User: My target is small ribosomal subunit protein uS11: MAVAKKRKVKKNIPEGIVYIYSTFNNTIVTISDKQGNVVSWCSAGVLGFKGSRKSTPFAAQNALADAAKKAADCGMRKVEVKVKGPGPGREAALRALVSTGFEVSRIYDVTPVPHNGCKPPKRRRV

My starting design is a 73-residue minibinder: GPSEKAYAEEFLNMYKEFKEELDDEAYEAGEKLAKDKALGAKFMKKLIQKIAKGKFEFDAEGFSEELKKFMAQ

The predicted pose of the binder on its target:
């Protein structure tokens, strides 16, 4: 206490990037500043959803809301959104984002374009 | 912030997603991380940081590459 650690956290991160990564098994929401520093993240698994419940729209909505609240507590107001993956939580997370009050400047779908990349499973997998 | 357990569980979720498409080297790495929760959590924490920097390709090749890099250190 002798030296007041008043290195005041002027945490004011007014702009950031919301990454919504949705698969058939999970939704991961990561929020960063413009330099790529993680401000917050959440996923269905971290919230305690188990098994098939991790792949529900409800789980995705909760993951987005949790991460967004933490970012808003840092002063975030305006975001770009990058969405990747075809999972069932994709639309639910995007819809939940609208409810957060963030000003969404752009939404990018960065899902890789499928090409001949459908590789057969190898029987040696264990 | 999320706990070591939360990071470890998230690793298992992602590993389960990509497991069938990994080559032998990445698969062996993934199995080691699945058996060692502390190591899986450490990997997952680094992966989240890369996601936030836009430096991770969220597919089997990207996941495989990160597994191999992690085990080489």
């Amino acid at each position: 206490m002798a030296v007041a650690k008043k290195r005041k956290v002027k945490k004011n991160i007014p702009e950031g990037i919301v990454y919504i990564y949705s698969t058939f098994n999970n939704t991961i929401v990561t929020i960063s500043d413009k330099q790529g520093n993680v401000v917050s993240w959440c996923s269905a698994g971290v919230l305690g959803f188990k098994g098939s419940r991790k792949s529900t729209p409800f789980a995705a909505q909760n993951a987005l809301a949790d991460a967004a609240k933490k970012a808003a507590d840092c002063g975030m107001r305006k975001v770009e959104v990058k969405v990747k993956g075809p999972g069932p939580g994709r639309e639910a997370a995007l819809r939940a984002l609208v409810s957060t009050g963030f000003e969404v400047s752009r939404i990018y779908d960065v899902t890789p374009v499928p090409h001949n990349g459908c590789k057969p499973p190898k029987r040696r997998r264990v | 912030g999320p706990s070591e357990k939360a990071y470890a569980e998230e690793f298992l979720n992602m590993y389960k997603e990509f497991k069938e498409e990994l080559d032998d080297e990445a698969y062996e790495a993934g199995e080691k991380l699945a058996k060692d929760k502390a190591l899986g959590a450490k990997f997952m924490k680094k992966l989240i940081q890369k996601i936030a920097k836009g430096k991770f390709e969220f597919d089997a090749e990207g996941f495989s590459e990160e597994l191999k890099k992690f085990m080489a250190q």

How does it sit?

Reply: The structures and effects described here are computed, not measured by experiment. The binder lays helices 1 and 3 across the target's strands. Helix 1 covers target Ile28 and Trp41, helix 3 meets target Tyr19 and Val38, and the following loop reaches target Tyr21 and Lys84. This design is our first template, meaning the best so far.

User: What is the expected outcome of Glu10→Ile + Glu61→Ala in the binder?

Reply: Probably much weaker binding. In helix 1, Glu10 hydrogen-bonds to target Asn26 and Ser43, which isoleucine's side chain cannot do. Glu61 in helix 4 only grazes target Lys119, so position 10 is the likelier cause, though the variant has no reliable pose.

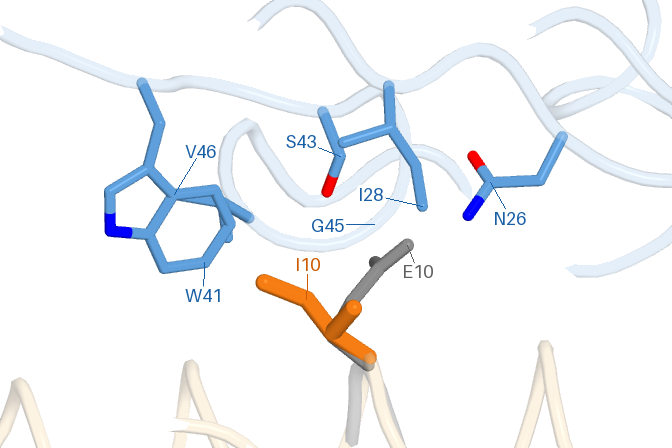
Glu10→Ile overlaid on the template's pose near target Asn26 and Ser43, with the old side chain gray, the new orange and target residues blue. Dashes in these pictures mark polar contacts in a single prediction; the text follows the consensus of the predictions, so the two can differ.

User: If the template acquires Ile51→Val + Lys53→Met, which way does binding move?

Reply: Probably nowhere, so the template stays. Both helix 3 contacts become fainter, position 51 with target Tyr19 and position 53 with target Gly36, apparently at little cost.

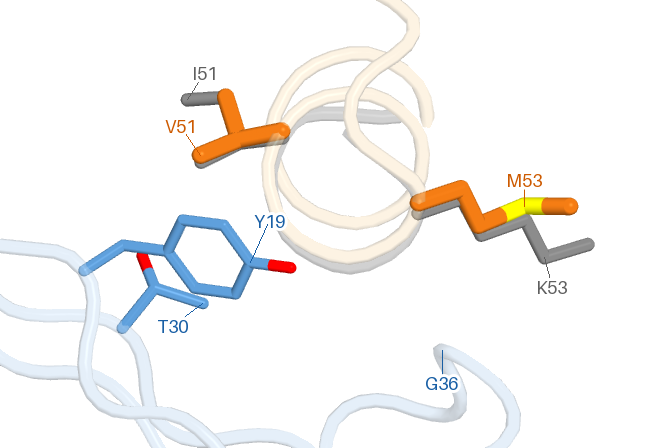
Ile51→Val + Lys53→Met beside target Tyr19, Thr30 and Gly36.

User: Pro2→Tyr + Glu20→Tyr: keep or toss?

Reply: Either; predicted binding is about the same, and the template stands. Pro2 rests on target Trp41. Tyr2 adds a hydrogen bond to that residue's backbone and reaches target Ser40 and Lys70, while position 20 loses a faint touch on target Arg125. The extra contact brings no evident gain.

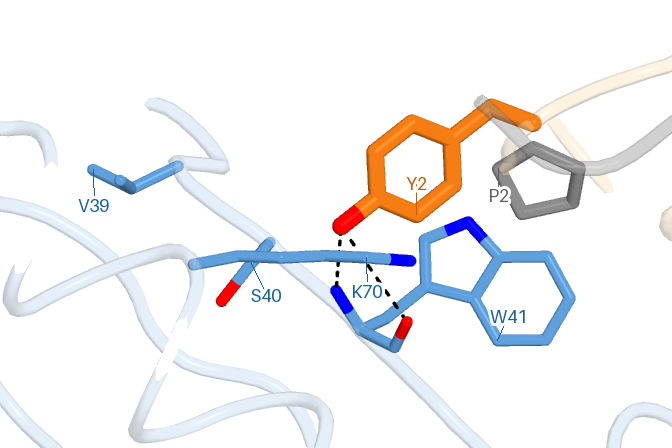
Pro2→Tyr beside target Ser40, Trp41 and Lys70.

User: Tell me whether Leu22→Tyr + Ala52→Leu affects binding.

Reply: It seems to: predicted binding weakens. Leu22, in a loop, has no lasting target contact, whereas Ala52 sits close enough for its backbone to hydrogen-bond to target Tyr19 and Ser32. Leucine may crowd that spot, but there is no dependable pose to check.

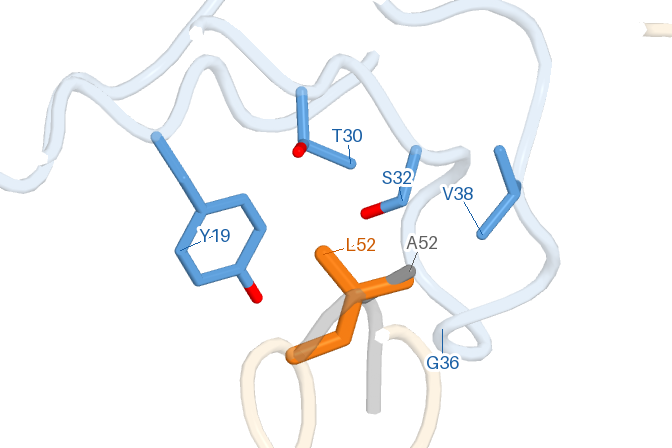
Ala52→Leu with target Tyr19, Ser32 and Val38.

User: I'm deciding whether to order Glu9→Ile + Ile51→Met. Better or worse?

Reply: Far better, by prediction, and it becomes the template. Where Ile51 leans on target Tyr19, Met51 lies against target Tyr21 and Ile28, its backbone hydrogen-bonding to that Tyr21. The long, flexible side chain plausibly fits this hydrophobic patch, even as binder Ala52 loses its bond to target Tyr19. Ile9 newly brushes target Gly45 and Val46 and may contribute.

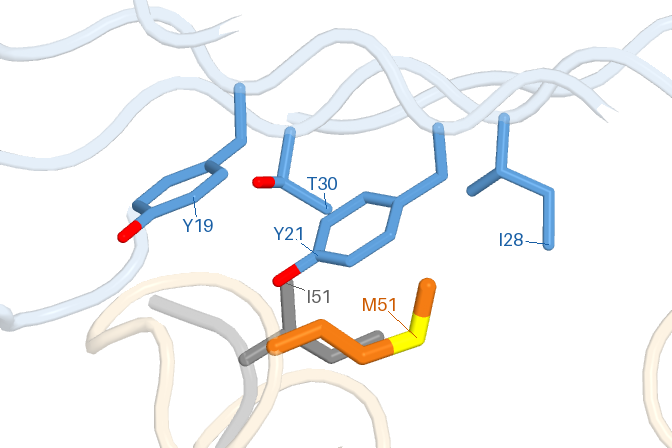
Ile51→Met among target Tyr19, Tyr21 and Ile28.

User: With Glu10→Phe + Glu21→Asp, is binding tightened or loosened?

Reply: Greatly loosened, in the model. The binder adopts a different pose, with Phe10 against target Leu97, Val98 and Val104. Position 21 makes no stable contact either way, suggesting that Glu10's hydrogen bonds help hold helix 1 in place.

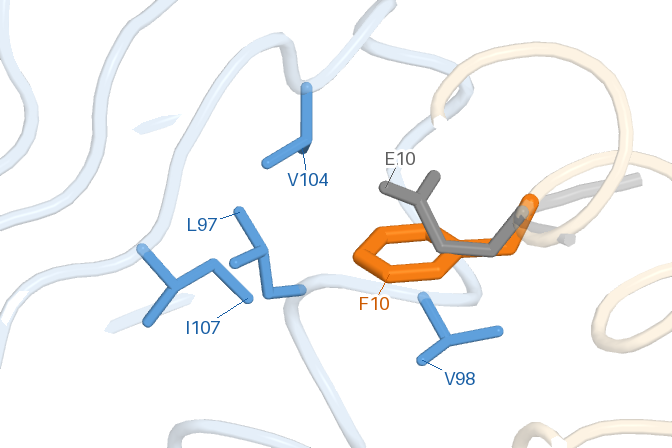
Glu10→Phe near target Leu97, Val98 and Val104, with the old binder overlaid on the new pose.

User: What should I expect from Glu57→Asp + Phe58→Asp?

Reply: Sharply diminished predicted binding. In this loop, Glu57 forms a salt bridge with target Lys84, and Phe58 covers target Tyr21, Thr23 and Ile28. Asp57 disengages, while Asp58 takes over the bridge but keeps only the tyrosine among those three. The bridge apparently cannot make up for lost nonpolar packing.

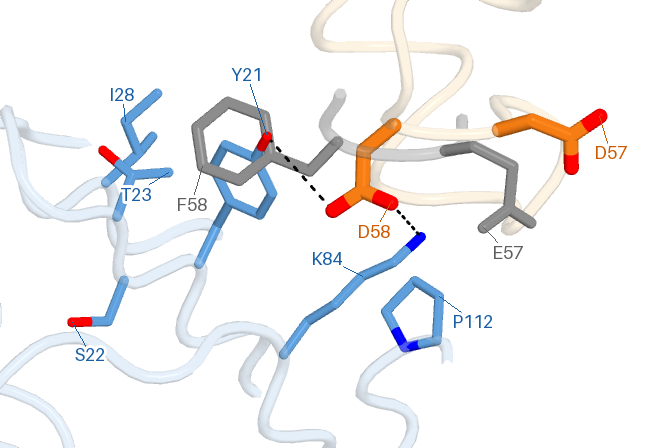
Glu57→Asp + Phe58→Asp near target Tyr21, Thr23 and Lys84.

User: Suppose the template takes Glu10→Tyr + Glu57→Tyr. Where does binding go?

Reply: Steeply downward, the prediction says, with no trustworthy pose. Both carboxylates disappear, one bonded to target Asn26 and Ser43, the other paired with target Lys84. Bulky, neutral tyrosine probably replaces them poorly, though the two effects cannot be separated.

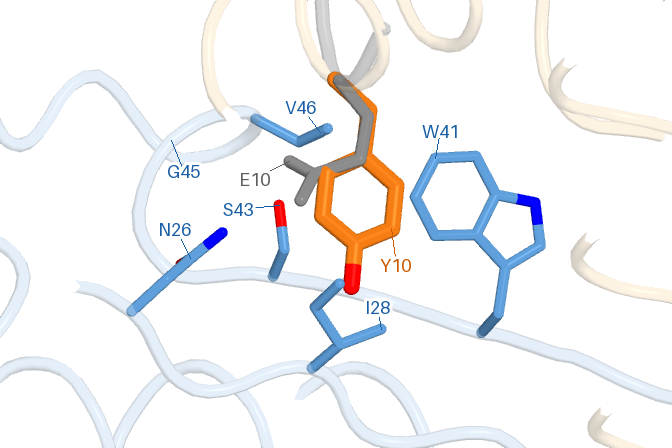
Glu10→Tyr overlaid on the template's pose near target Asn26, Trp41 and Ser43.

User: Keep or toss Asp23→Trp + Ile48→Tyr?

Reply: Toss; computed binding is far worse. Ile48 in helix 3 nestles against target Thr30, Val38 and Trp41, where tyrosine may be too large. The backbone of loop residue Asp23 bonds to target Arg125, so that change could matter too. No convincing pose emerges to settle it.

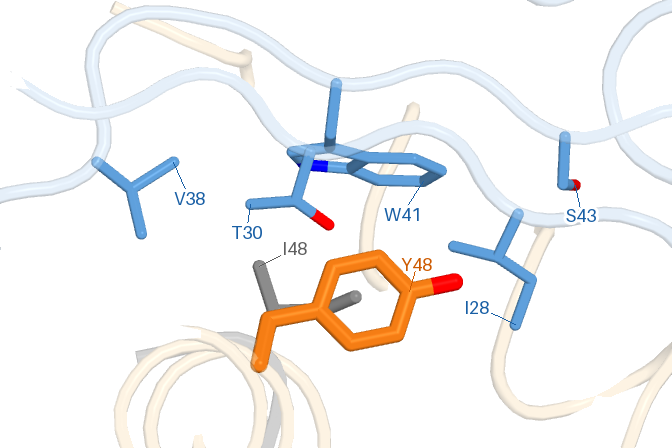
Ile48→Tyr with target Thr30, Val38 and Trp41.

User: Does Ile48→Leu + Ala52→Ile affect binding?

Reply: It appears to: modelled binding weakens. Leu48 keeps the same partners, and Ile52 turns alanine's light touches into packing against target Tyr19, Thr30 and Gly36, adding a backbone bond to target Tyr21. Binder Lys53 leaves target Gly36, but the contacts don't clearly explain the decline.

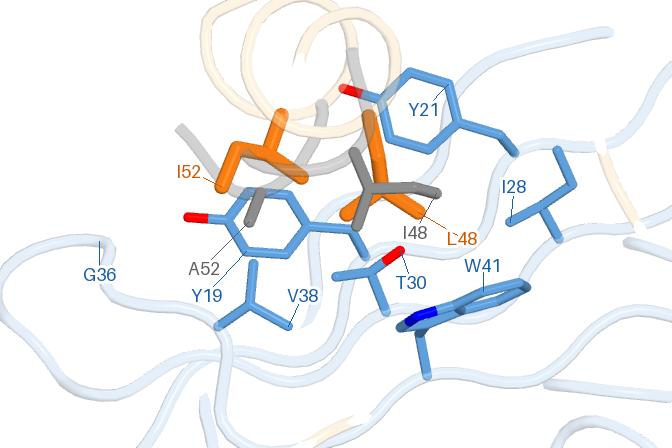
Ile48→Leu + Ala52→Ile near target Tyr19, Thr30 and Val38.

User: If I order Ala52→Gly + Lys53→Arg, is it better or worse than the template?

Reply: Better; predicted binding improves, and both changes carry forward. Gly52 hydrogen-bonds through its backbone to target Ser32, which alanine only skims in the outgoing template. Arg53 rests on target Gly36 just as lysine does. Removing the methyl may let helix 3 settle closer, although arginine could share the credit.

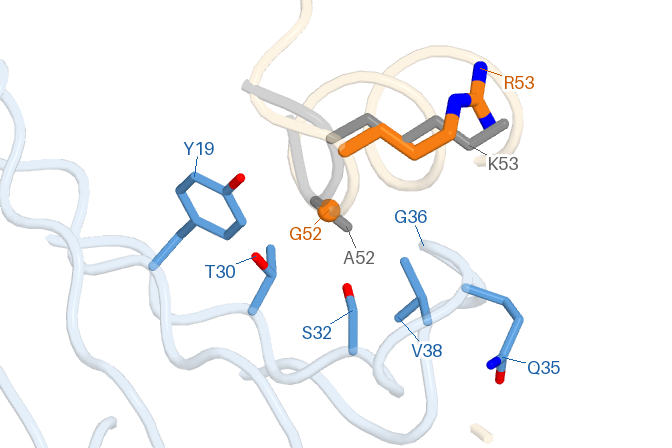
Ala52→Gly + Lys53→Arg beside target Ser32 and Gly36.

User: Does Lys45→Arg + Phe58→Asp tighten or loosen binding?

Reply: Loosens it, by the look of the model. Position 45 in helix 3 has no steady partner before or after. Phe58 spans target Tyr21, Ser22, Thr23 and Ile28, while Asp58 retains only the tyrosine. A charged group seems ill suited to this partly hydrophobic surface.

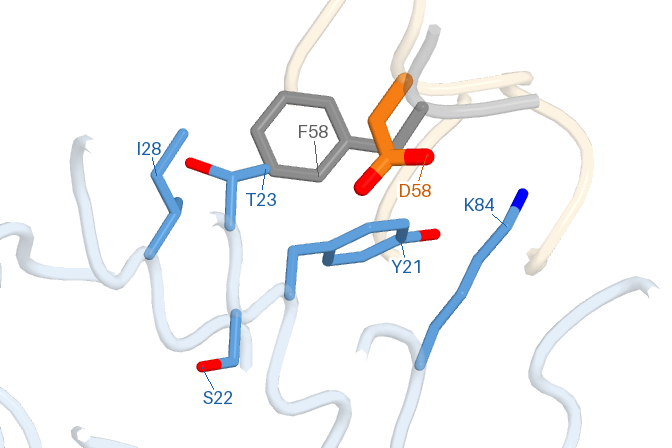
Phe58→Asp beside target Tyr21, Thr23 and Ile28.

User: What is the likely result of Asp23→Gln + Gly52→Ile?

Reply: Much weaker binding is expected. Ile52 trades glycine's bond to target Ser32 for a backbone bond to target Tyr21 and packing on target Tyr19, Thr30 and Gly36. Bulk here again looks unhelpful. However, binder residues 22, 23 and 27 all lose hold of target Arg125, which may matter as well.

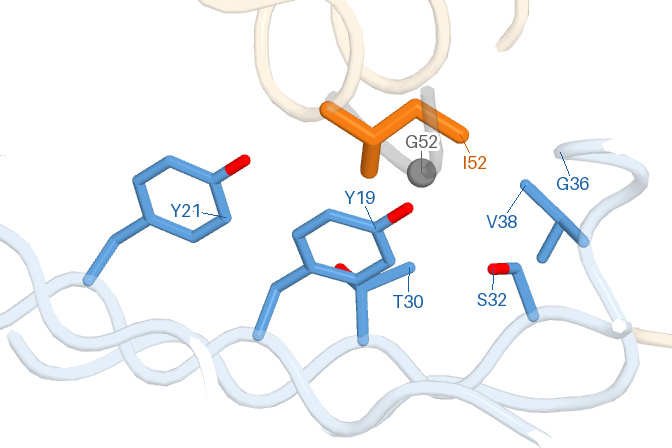
Gly52→Ile near target Tyr19, Tyr21 and Ser32.

User: Which direction would Glu10→Asp + Glu17→Met move binding?

Reply: Far downward, as computed, leaving the pose uncertain. Aspartate keeps the charge but may be too short to reach target Asn26 and Ser43. Further along helix 1, methionine removes the carboxylate with which Glu17 bonds to target Thr23.

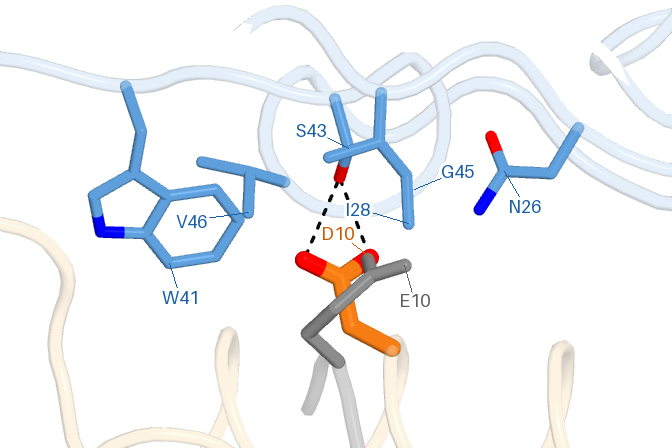
Glu10→Asp with target Asn26, Ile28 and Ser43.

User: Lys46→Glu + Phe58→Pro: keep or toss?

Reply: Keep; predicted binding improves, making this the template. Pro58 holds target Tyr21 and meets target Lys84, giving up phenylalanine's other partners. Binder Phe56 now also lies on that tyrosine, and binder Glu17 bonds to the backbone of target Asn25. Proline may shape the loop favorably while staying nonpolar. Position 46 has no lasting contact either way, though its charge reversal could contribute.

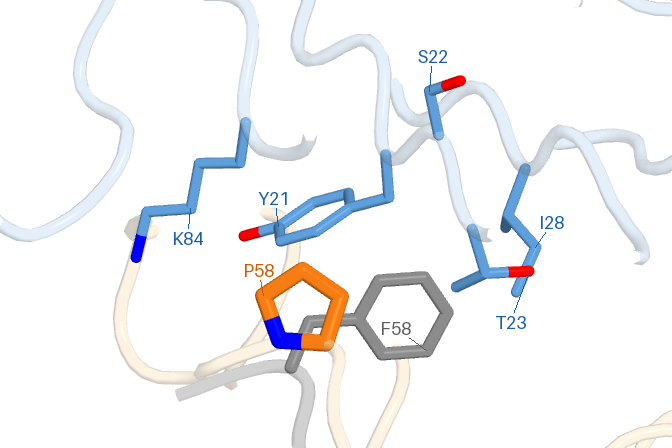
Phe58→Pro beside target Tyr21 and Lys84.

User: With Gln49→Glu + Met51→Leu, is binding tighter or looser?

Reply: Much looser, according to the prediction. Leu51 keeps target Ile28 but exchanges target Tyr21 for Tyr19, losing the backbone bond, and binder Glu17 loses bonds to target Thr23 and Asn25. Branched leucine may seat the binder less well. Position 49 stays on target Val38, but its new charge may also cost something.

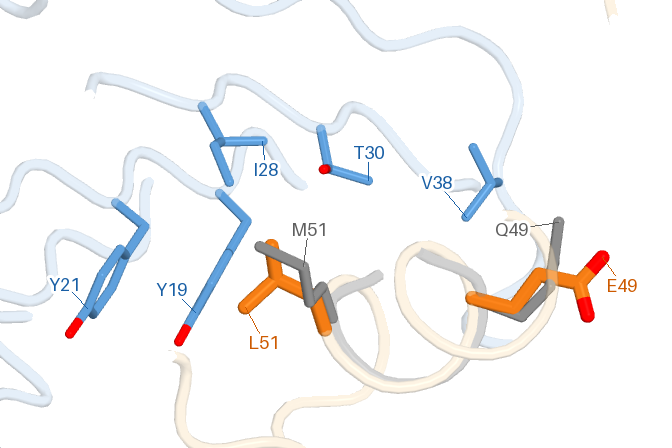
Gln49→Glu + Met51→Leu near target Tyr19, Tyr21, Ile28 and Val38.

User: Which design comes out best, and what does this target want?

Reply: The best carries Glu9→Ile + Lys46→Glu + Ile51→Met + Ala52→Gly + Lys53→Arg + Phe58→Pro. It is predicted to bind far better than the start, with a confidently modelled interface.

Its sequence is: GPSEKAYAIEFLNMYKEFKEELDDEAYEAGEKLAKDKALGAKFMKELIQKMGRGKFEPDAEGFSEELKKFMAQ

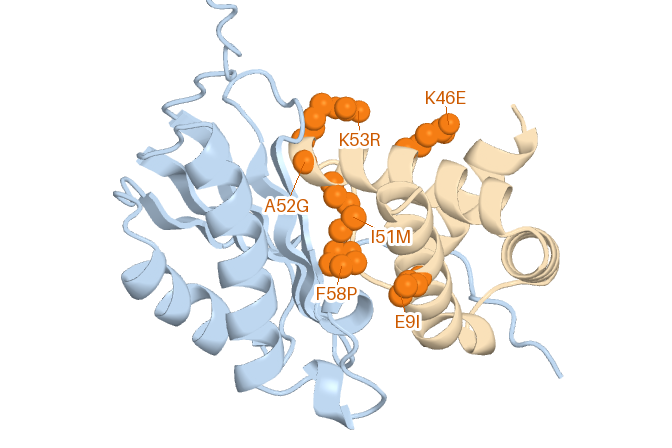
The final complex, with the target pale blue, the binder pale orange and side chains that differ from the start as orange spheres.

Because the changes come in pairs, lessons about single positions are inferences. On helix 1, the predictions favor glutamate at 10 for target Asn26 and Ser43, with Glu17 bonding to target Thr23 and Asn25, and binder Tyr7 and Met14 covering target Trp41 and Ile28. On helix 3, they favor isoleucine at 48 against target Val38 and Trp41, methionine at 51 against target Tyr21 and Ile28, and glycine at 52 beside target Ser32. In the loop, they favor glutamate at 57 for target Lys84 and a nonpolar residue at 58, with proline in the best design.

They argue against replacing binder Glu10, even with aspartate, and against tyrosine at 48, branched side chains at 51, bulk at 52 and aspartate at 58.